User: The target is a PA2169 family four-helix-bundle protein from Sphingobacterium, possibly just one domain of it: MDAVKKTVDLTNQLIGINNDRQTWYTKALNELTGIENLDLKSILEELLEQAKKFANELSPFVVINGQEPATNTTISGRFQFFWSDIRSTLAQLERKQLLVECEQIENTTRDLYKNVLDHAPHLSDKLVTVLQTQVEIHHMSYEKIHALK

The starting binder is a nanobody, numbered sequentially along its chain: QVQLVESGGGLVQPGGSLRLSCAASGFTFSTSSMGWFRQDPGKEREFVAALRISLGATAYADSVKGRFTISRDNAKNTLYLQMNNPKPEDTAVYYCARIENYFPSPEPEDWDYWGQGTQVTVSS

Backbone model:
């Protein structure tokens, strides 16, 4: 497989899942109300900003190879289509159920980063360094979700 | 291993009702997305409905919205499709499908496990 194609494909998968994280946390934050949820809101805002930063840091590795970074979620059509009435769904969720869903999205994110890093010999040293830094930062934030469960 | 076993298909009259079931085993039901697709002979599978089990969030194809209801019983690891007011164009083989640990998709190629299918025939 062409090393450039593999780099672009794997990097776009990570951009895509970070776009999914942004969409999810934006919608969750729009529905989260009440002073009893300020701690959760703070953590979700952190995860939203982290996802934005991660996608932005990855985009150059796609552009430098003459390709366009993913501009939608990996499932952007799925997310918009299936979650068109997400406000009603989120408004009915208990805090614990919301935390479980956040944990599942972050688990999937962690697993995708691990899969991409398993291909490290085919990736530039600069990209691998960026990915390893993102994984470390993500792990610290992920543990905050666990602490709230 | 993973199994999806559909049941409840058969012949139904227009304006009647039918409930399809999909018994799931061999995976964590509660963190998966489940869905129903249907297929006419010689055509590709068409999205019908999906459910993100953990959230209880649902989505429907426009052609079935208001007539079909997707639901689940977490205690039985079972997915349902309640088909109210079926029309002759709803005649198809109905398939249960799963995506492990992520959001559902209207695209058949994104689903990683499929049942055997059950025939639904809406008489004229």
């Amino acid at each position: 497989m062409d090393a450039v194609k593999k780099t672009v494909d794997l990097t776009n998968q990570l951009i895509g899942i970070n776009n999914d994280r942004q969409t999810w946390y934006t919608k969750a934050l729009n529905e989260l109300t009440g002073i009893e949820n300020l701690d959760l809101k703070s953590i979700l805002e952190e995860l939203l900003e982290q996802a934005k930063k991660f996608a932005n840091e990855l985009s150059p590795f796609v552009v430098i190879n003459g390709q366009e970074p993913a501009t939608n979620t990996t499932i952007s059509g799925r997310f918009q289509f299936f979650w068109s009435d997400i406000r009603s769904t989120l408004a009915q969720l208990e805090r614990k159920q919301l935390l479980v869903e956040c944990e599942q999205i972050e688990n999937t994110t962690r697993d995708l980063y691990k899969n991409v890093l398993d291909h490290a010999p085919h990736l530039s040293d600069k990209l691998v360094t960026v990915l390893q830094t993102q994984v470390e930062i993500h792990h610290m934030s992920y543990e905050k979700i666990h602490a709230l469960k | 291993q993973v199994q999806l076993v559909e049941s409840g298909g058969g012949l139904v009259q227009p304006g009647g009702s039918l409930r399809l079931s999909c018994a799931a085993s061999g995976f964590t039901f509660s963190t998966s997305s489940m869905g129903w697709f249907r297929q006419d002979p010689g055509k590709e599978r068409e999205f019908v409905a999906a459910l993100r089990i953990s959230l209880g969030a649902t989505a429907y194809a426009d052609s079935v919205k208001g007539r079909f209801t997707i639901s689940r019983d977490n205690a039985k690891n079972t997915l349902y499709l309640q088909m109210n007011n079926p029309k002759p164009e709803d005649t198809a083989v109905y398939y249960c499908a799963r995506i492990e640990n992520y959001f559902p998709s209207p695209e058949p190629e994104d689903w990683d496990y499929w049942g055997q299918g059950t025939q639904v025939t809406v008489s004229s």

What is the site like?

Expert: It spans helical target residues, including D20, W24, E101 and I105, and an aromatic loop stretch, F81 to W83. All structures and outcomes here are computed, and none is backed by experiment.

User: The first step is N101S, in the binder's CDR3. Would it be a gain or a loss for binding?

Expert: A large predicted gain. N101 makes a backbone hydrogen bond with target T108, which serine only grazes. The pose shifts, and binder Y102 trades its hydrogen bond to target D20 for one to target E101. The smaller side chain may let the loop settle better. This variant becomes the incumbent, the best design so far.

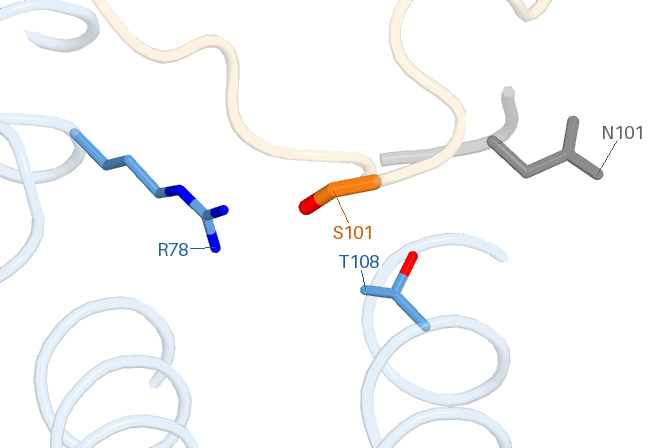
N101S near target R78 and T108, with the old binder laid onto the new pose, the old side chain gray, the new orange and target residues blue. Dashes in these pictures mark polar contacts in a single prediction; the text follows the consensus of the predictions, so the two can differ.

User: Is Y102H with F103L an improvement or a regression?

Expert: A severe predicted regression, with no reliable pose. In the incumbent, Y102 hydrogen-bonds to target W24 and E101, while F103 lies against target I17, D20, W24 and I105. Smaller side chains probably underfill this helical surface, though their effects cannot be separated.

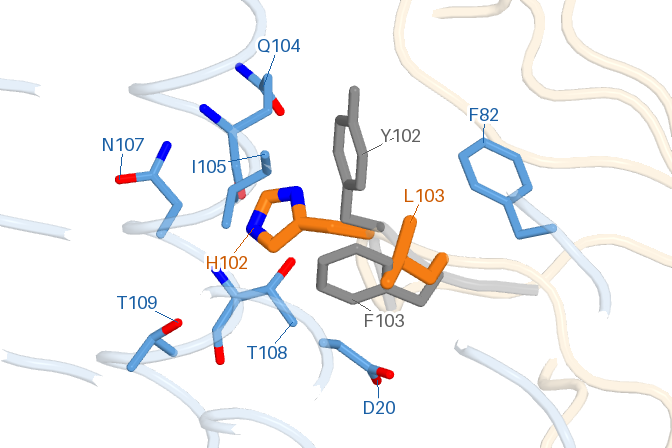
Y102H and F103L laid onto the earlier pose, near target D20, F82, I105 and T108.

User: Does P106D with D110N favour or disfavour binding?

Expert: It favours predicted binding, and both carry forward. Binder position 106 still touches target F81, while N110 gives up the salt bridge to target R78. Elsewhere, binder S33 and A50 now meet target W83, and binder T58 gains a backbone hydrogen bond with target D85. These may outweigh the lost bridge.

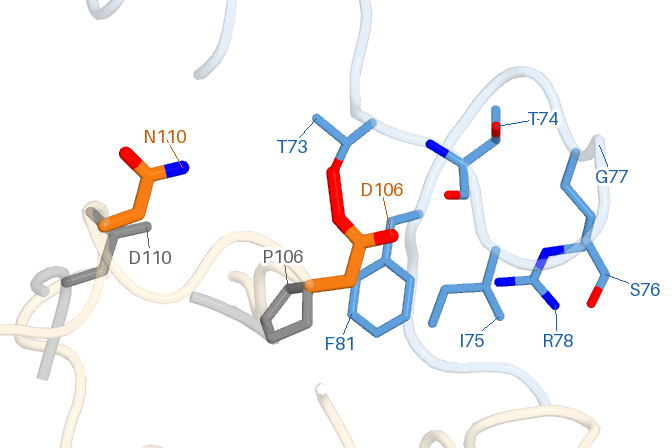
P106D and D110N near target I75, R78 and F81.

User: Would a variant with T58K, Y102S and P104Y bind less well than the incumbent?

Expert: Yes, far less well in the prediction, which cannot place it reliably. T58 hydrogen-bonds with target S84 and D85, Y102 with target E101, and P104 nestles against target F81, F82 and W83. Disturbing any of these could be responsible.

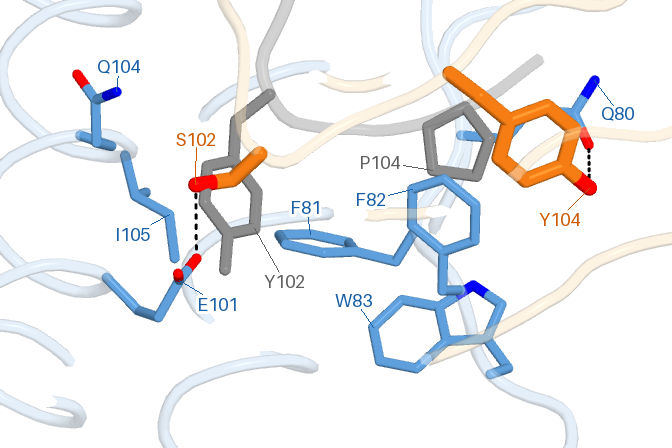
Y102S and P104Y near target F81, W83, E101 and I105.

User: How does P104L alone change binding?

Expert: It sharply erodes predicted binding, leaving no dependable pose. Leucine is hydrophobic too, so the target's F81 to W83 stretch seems to need proline's compact ring, or the loop shape it imposes.

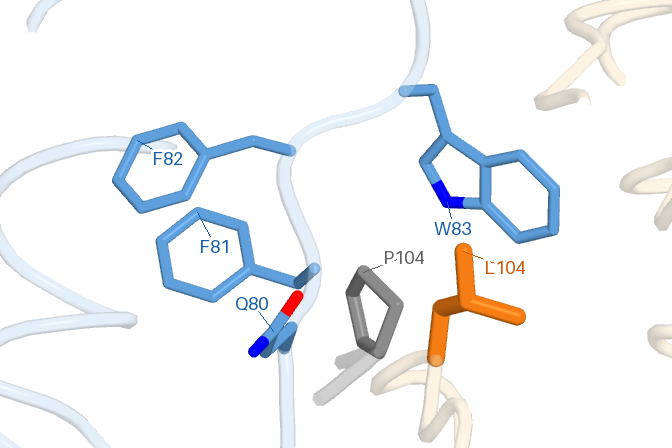
P104L near target Q80, F81, F82 and W83.

User: Do S33L, F103Y and D106T together enhance affinity?

Expert: No, predicted affinity is greatly diminished, and the pose is uncertain. S33 in CDR1 touches target W83, D106 touches target F81, and F103 contacts target I17, W24 and I105, among others. Leucine may crowd the tryptophan, or the new hydroxyl may suit those hydrophobic neighbours poorly.

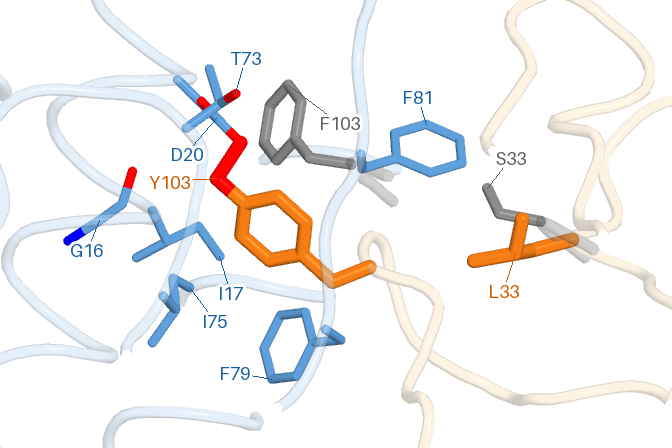
F103Y and S33L, with target I17, D20, F79 and F81.

User: Would T58Y, S101R and Y102R be a gain or a loss?

Expert: A large predicted loss, without a trustworthy pose. T58 bonds to target S84 and D85, S101 skims target T108, and Y102 covers target Q104 and I105. Arginine might pair with target E101, but probably cannot reproduce the ring's packing.

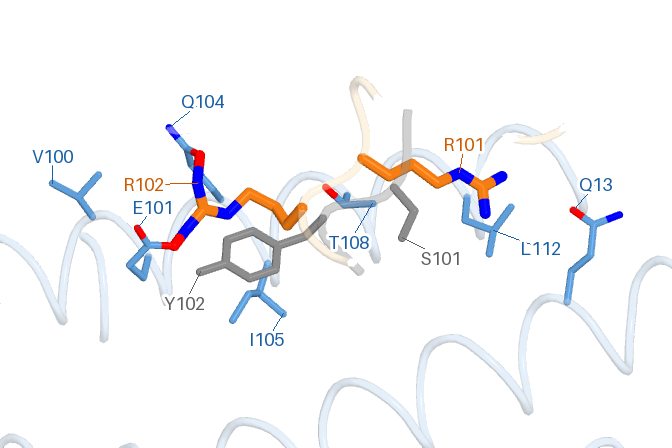
Y102R and S101R near target E101, Q104, I105 and T108.

User: Is the variant with L55I, D106P and E107D an improvement or a regression?

Expert: A predicted improvement, and the new incumbent. In CDR2, I55 keeps leucine's contacts with target T89, L93 and E101 and adds Q97. The restored P106 reaches target I75 as well as F81. Binder position 107 has no lasting contact either way. Better packing is plausible, but no single substitution can claim the credit.

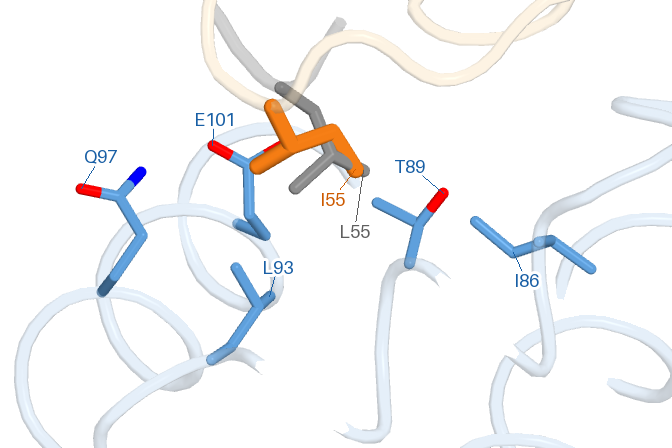
L55I among target I86, T89, L93, Q97 and E101.

User: Do T58R, S101Y and F103Y favour or disfavour binding?

Expert: They strongly disfavour predicted binding. The pose shifts, and R58 loses threonine's hydrogen bonds to target S84 and D85. Y103 keeps target W24 and finds F79, but leaves I17, D20, F82 and I105. Binder Y101 gains a backbone hydrogen bond with target T108, apparently too little to compensate.

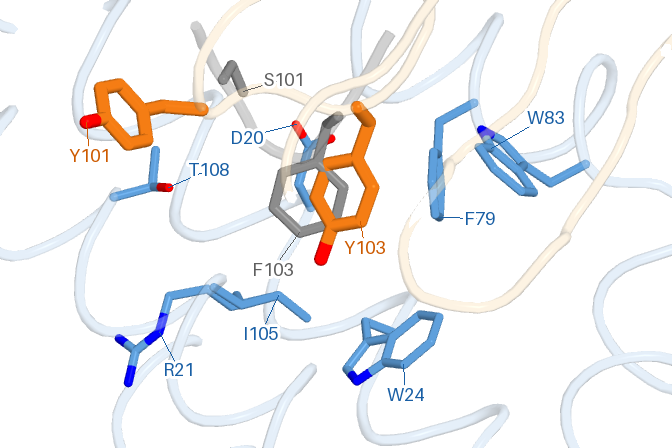
F103Y and S101Y near target W24, F79, I105 and T108.

User: Would A57E, A59R and P104F make it bind less well?

Expert: Yes, much less well by prediction, with no credible pose. A57 sits against target W83 and T89, A59 brushes the target's F81 to S84 stretch, and P104 meets target F81 and W83. Each replacement is larger, so crowding is a reasonable guess.

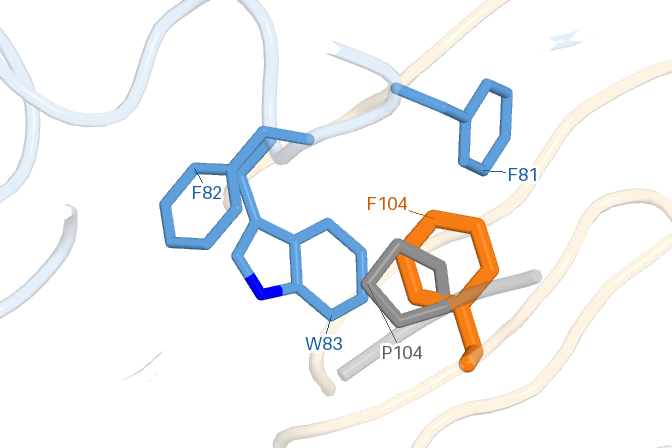
P104F laid onto the earlier pose, near target F81, F82 and W83.

User: How does A57P change binding?

Expert: It badly erodes predicted binding, and no firm pose emerges. Alanine's methyl fits against target W83 and T89. Proline removes a backbone NH and restricts the chain, which may distort the bonds from neighbouring binder T58 to target S84 and D85.

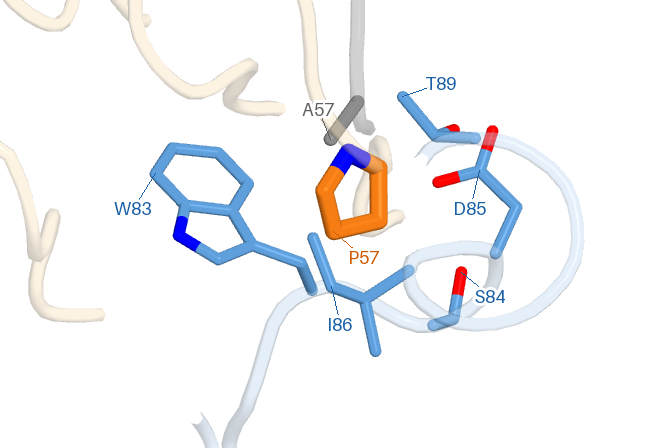
A57P laid onto the earlier pose, near target W83, S84, D85 and T89.

User: Does S105T enhance affinity?

Expert: No, predicted affinity is diminished. Serine grazes target F81, whereas threonine grazes target I75 and F82. Binder A59 picks up target F82, but binder F103 loses it, and binder F47 and P104 lose target F81. The extra methyl may nudge the loop out of place.

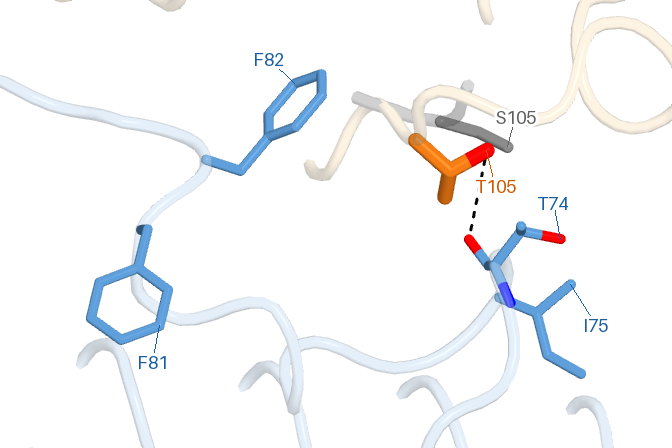
S105T near target T74, I75, F81 and F82.

User: Would L51M, S54A and A57G be a gain or a loss?

Expert: A large predicted loss, with the pose left unresolved. L51 has only slight contact with target W83. S54A removes the hydroxyl that bonds to target E101, and A57G removes the methyl against target W83 and T89. Either removal could matter.

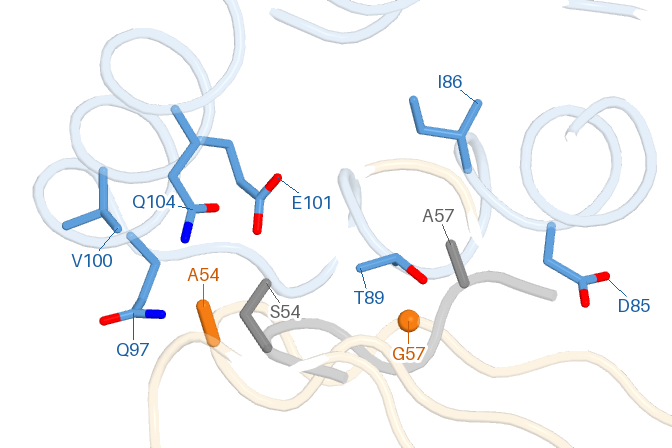
A57G and S54A near target D85, T89, Q97 and E101.

User: Is A57N with F103L an improvement or a regression?

Expert: A major predicted regression. The nanobody adopts a different pose, where N57 leaves target T89 and hydrogen-bonds to target D20. L103 abandons the surface around target W24 for target N12, Q13 and I75. These new contacts appear to be a poor exchange.

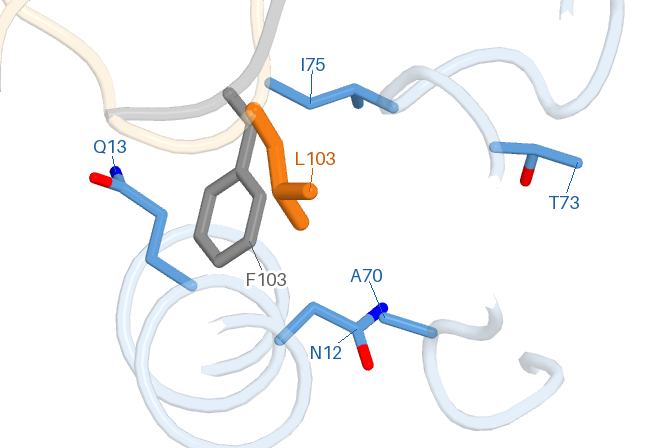
F103L near target N12, Q13 and I75, with the old binder laid onto the new pose.

User: Does L51F favour or disfavour binding?

Expert: It strongly disfavours predicted binding. Both leucine and phenylalanine only skim target W83, and binder F103 loses target I17. The contacts do not explain so large a drop.

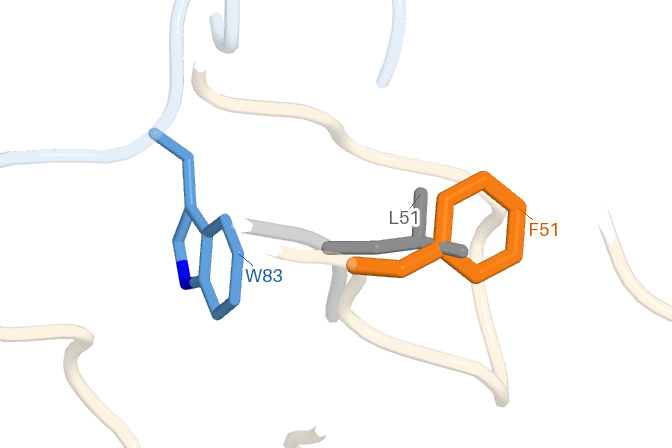
L51F beside target W83.

User: Would the F103W variant bind less well than the incumbent?

Expert: Yes, it is expected to bind far less well. Tryptophan keeps target D20, W24, F82 and I105 but loses I17. Binder I55 also loses target Q97, although binder Y102 gains a backbone hydrogen bond with target W83. The larger ring may not seat properly.

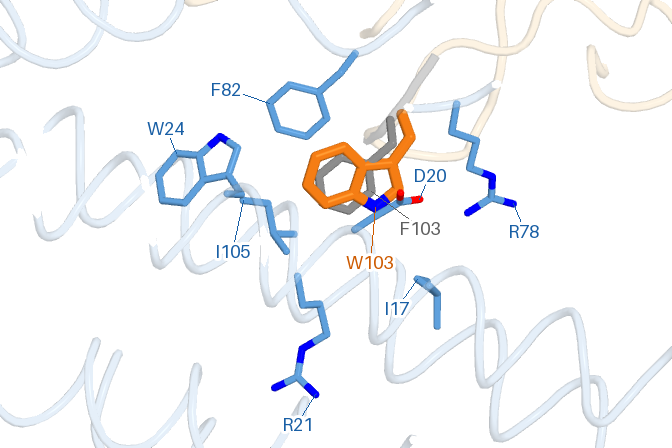
F103W among target I17, D20, W24, F82 and I105.

User: Which design is best overall?

Expert: The incumbent from step eight, which differs from the start by N101S, D110N, L55I and E107D. Its modelled interface is confident, and it is predicted to bind far better than the start: QVQLVESGGGLVQPGGSLRLSCAASGFTFSTSSMGWFRQDPGKEREFVAALRISIGATAYADSVKGRFTISRDNAKNTLYLQMNNPKPEDTAVYYCARIESYFPSPDPENWDYWGQGTQVTVSS

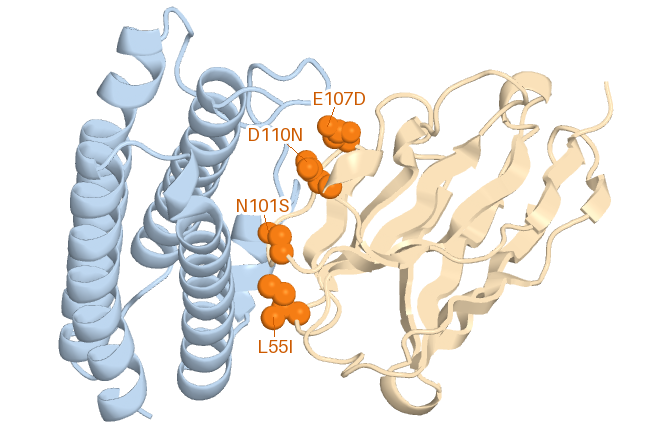
The final complex, with the target pale blue, the binder pale orange and side chains that differ from the start as orange spheres.

User: What does this target want from a binder?

Expert: The predictions favour two CDR3 aromatics against the helices: Y102, bonding to target W24 and E101, and F103, filling the surface around target I17, W24 and I105. They prefer serine to asparagine at binder 101. Compact binder residues S33, A50, A57 and P104 surround target W83, while binder F47 and P106 meet target F81.

In CDR2, the favoured design pairs R52 and S54 with target E101, sets hydrophobic I55 against target L93, and bonds T58 to target S84 and D85. The salt bridge to target R78 appears dispensable.

The predictions argue against tryptophan at binder 103, leucine at 104, threonine at 105, proline at 57 and phenylalanine at 51, each harmful alone. Replacing binder T58 or Y102 also fares badly, though only combinations test those positions.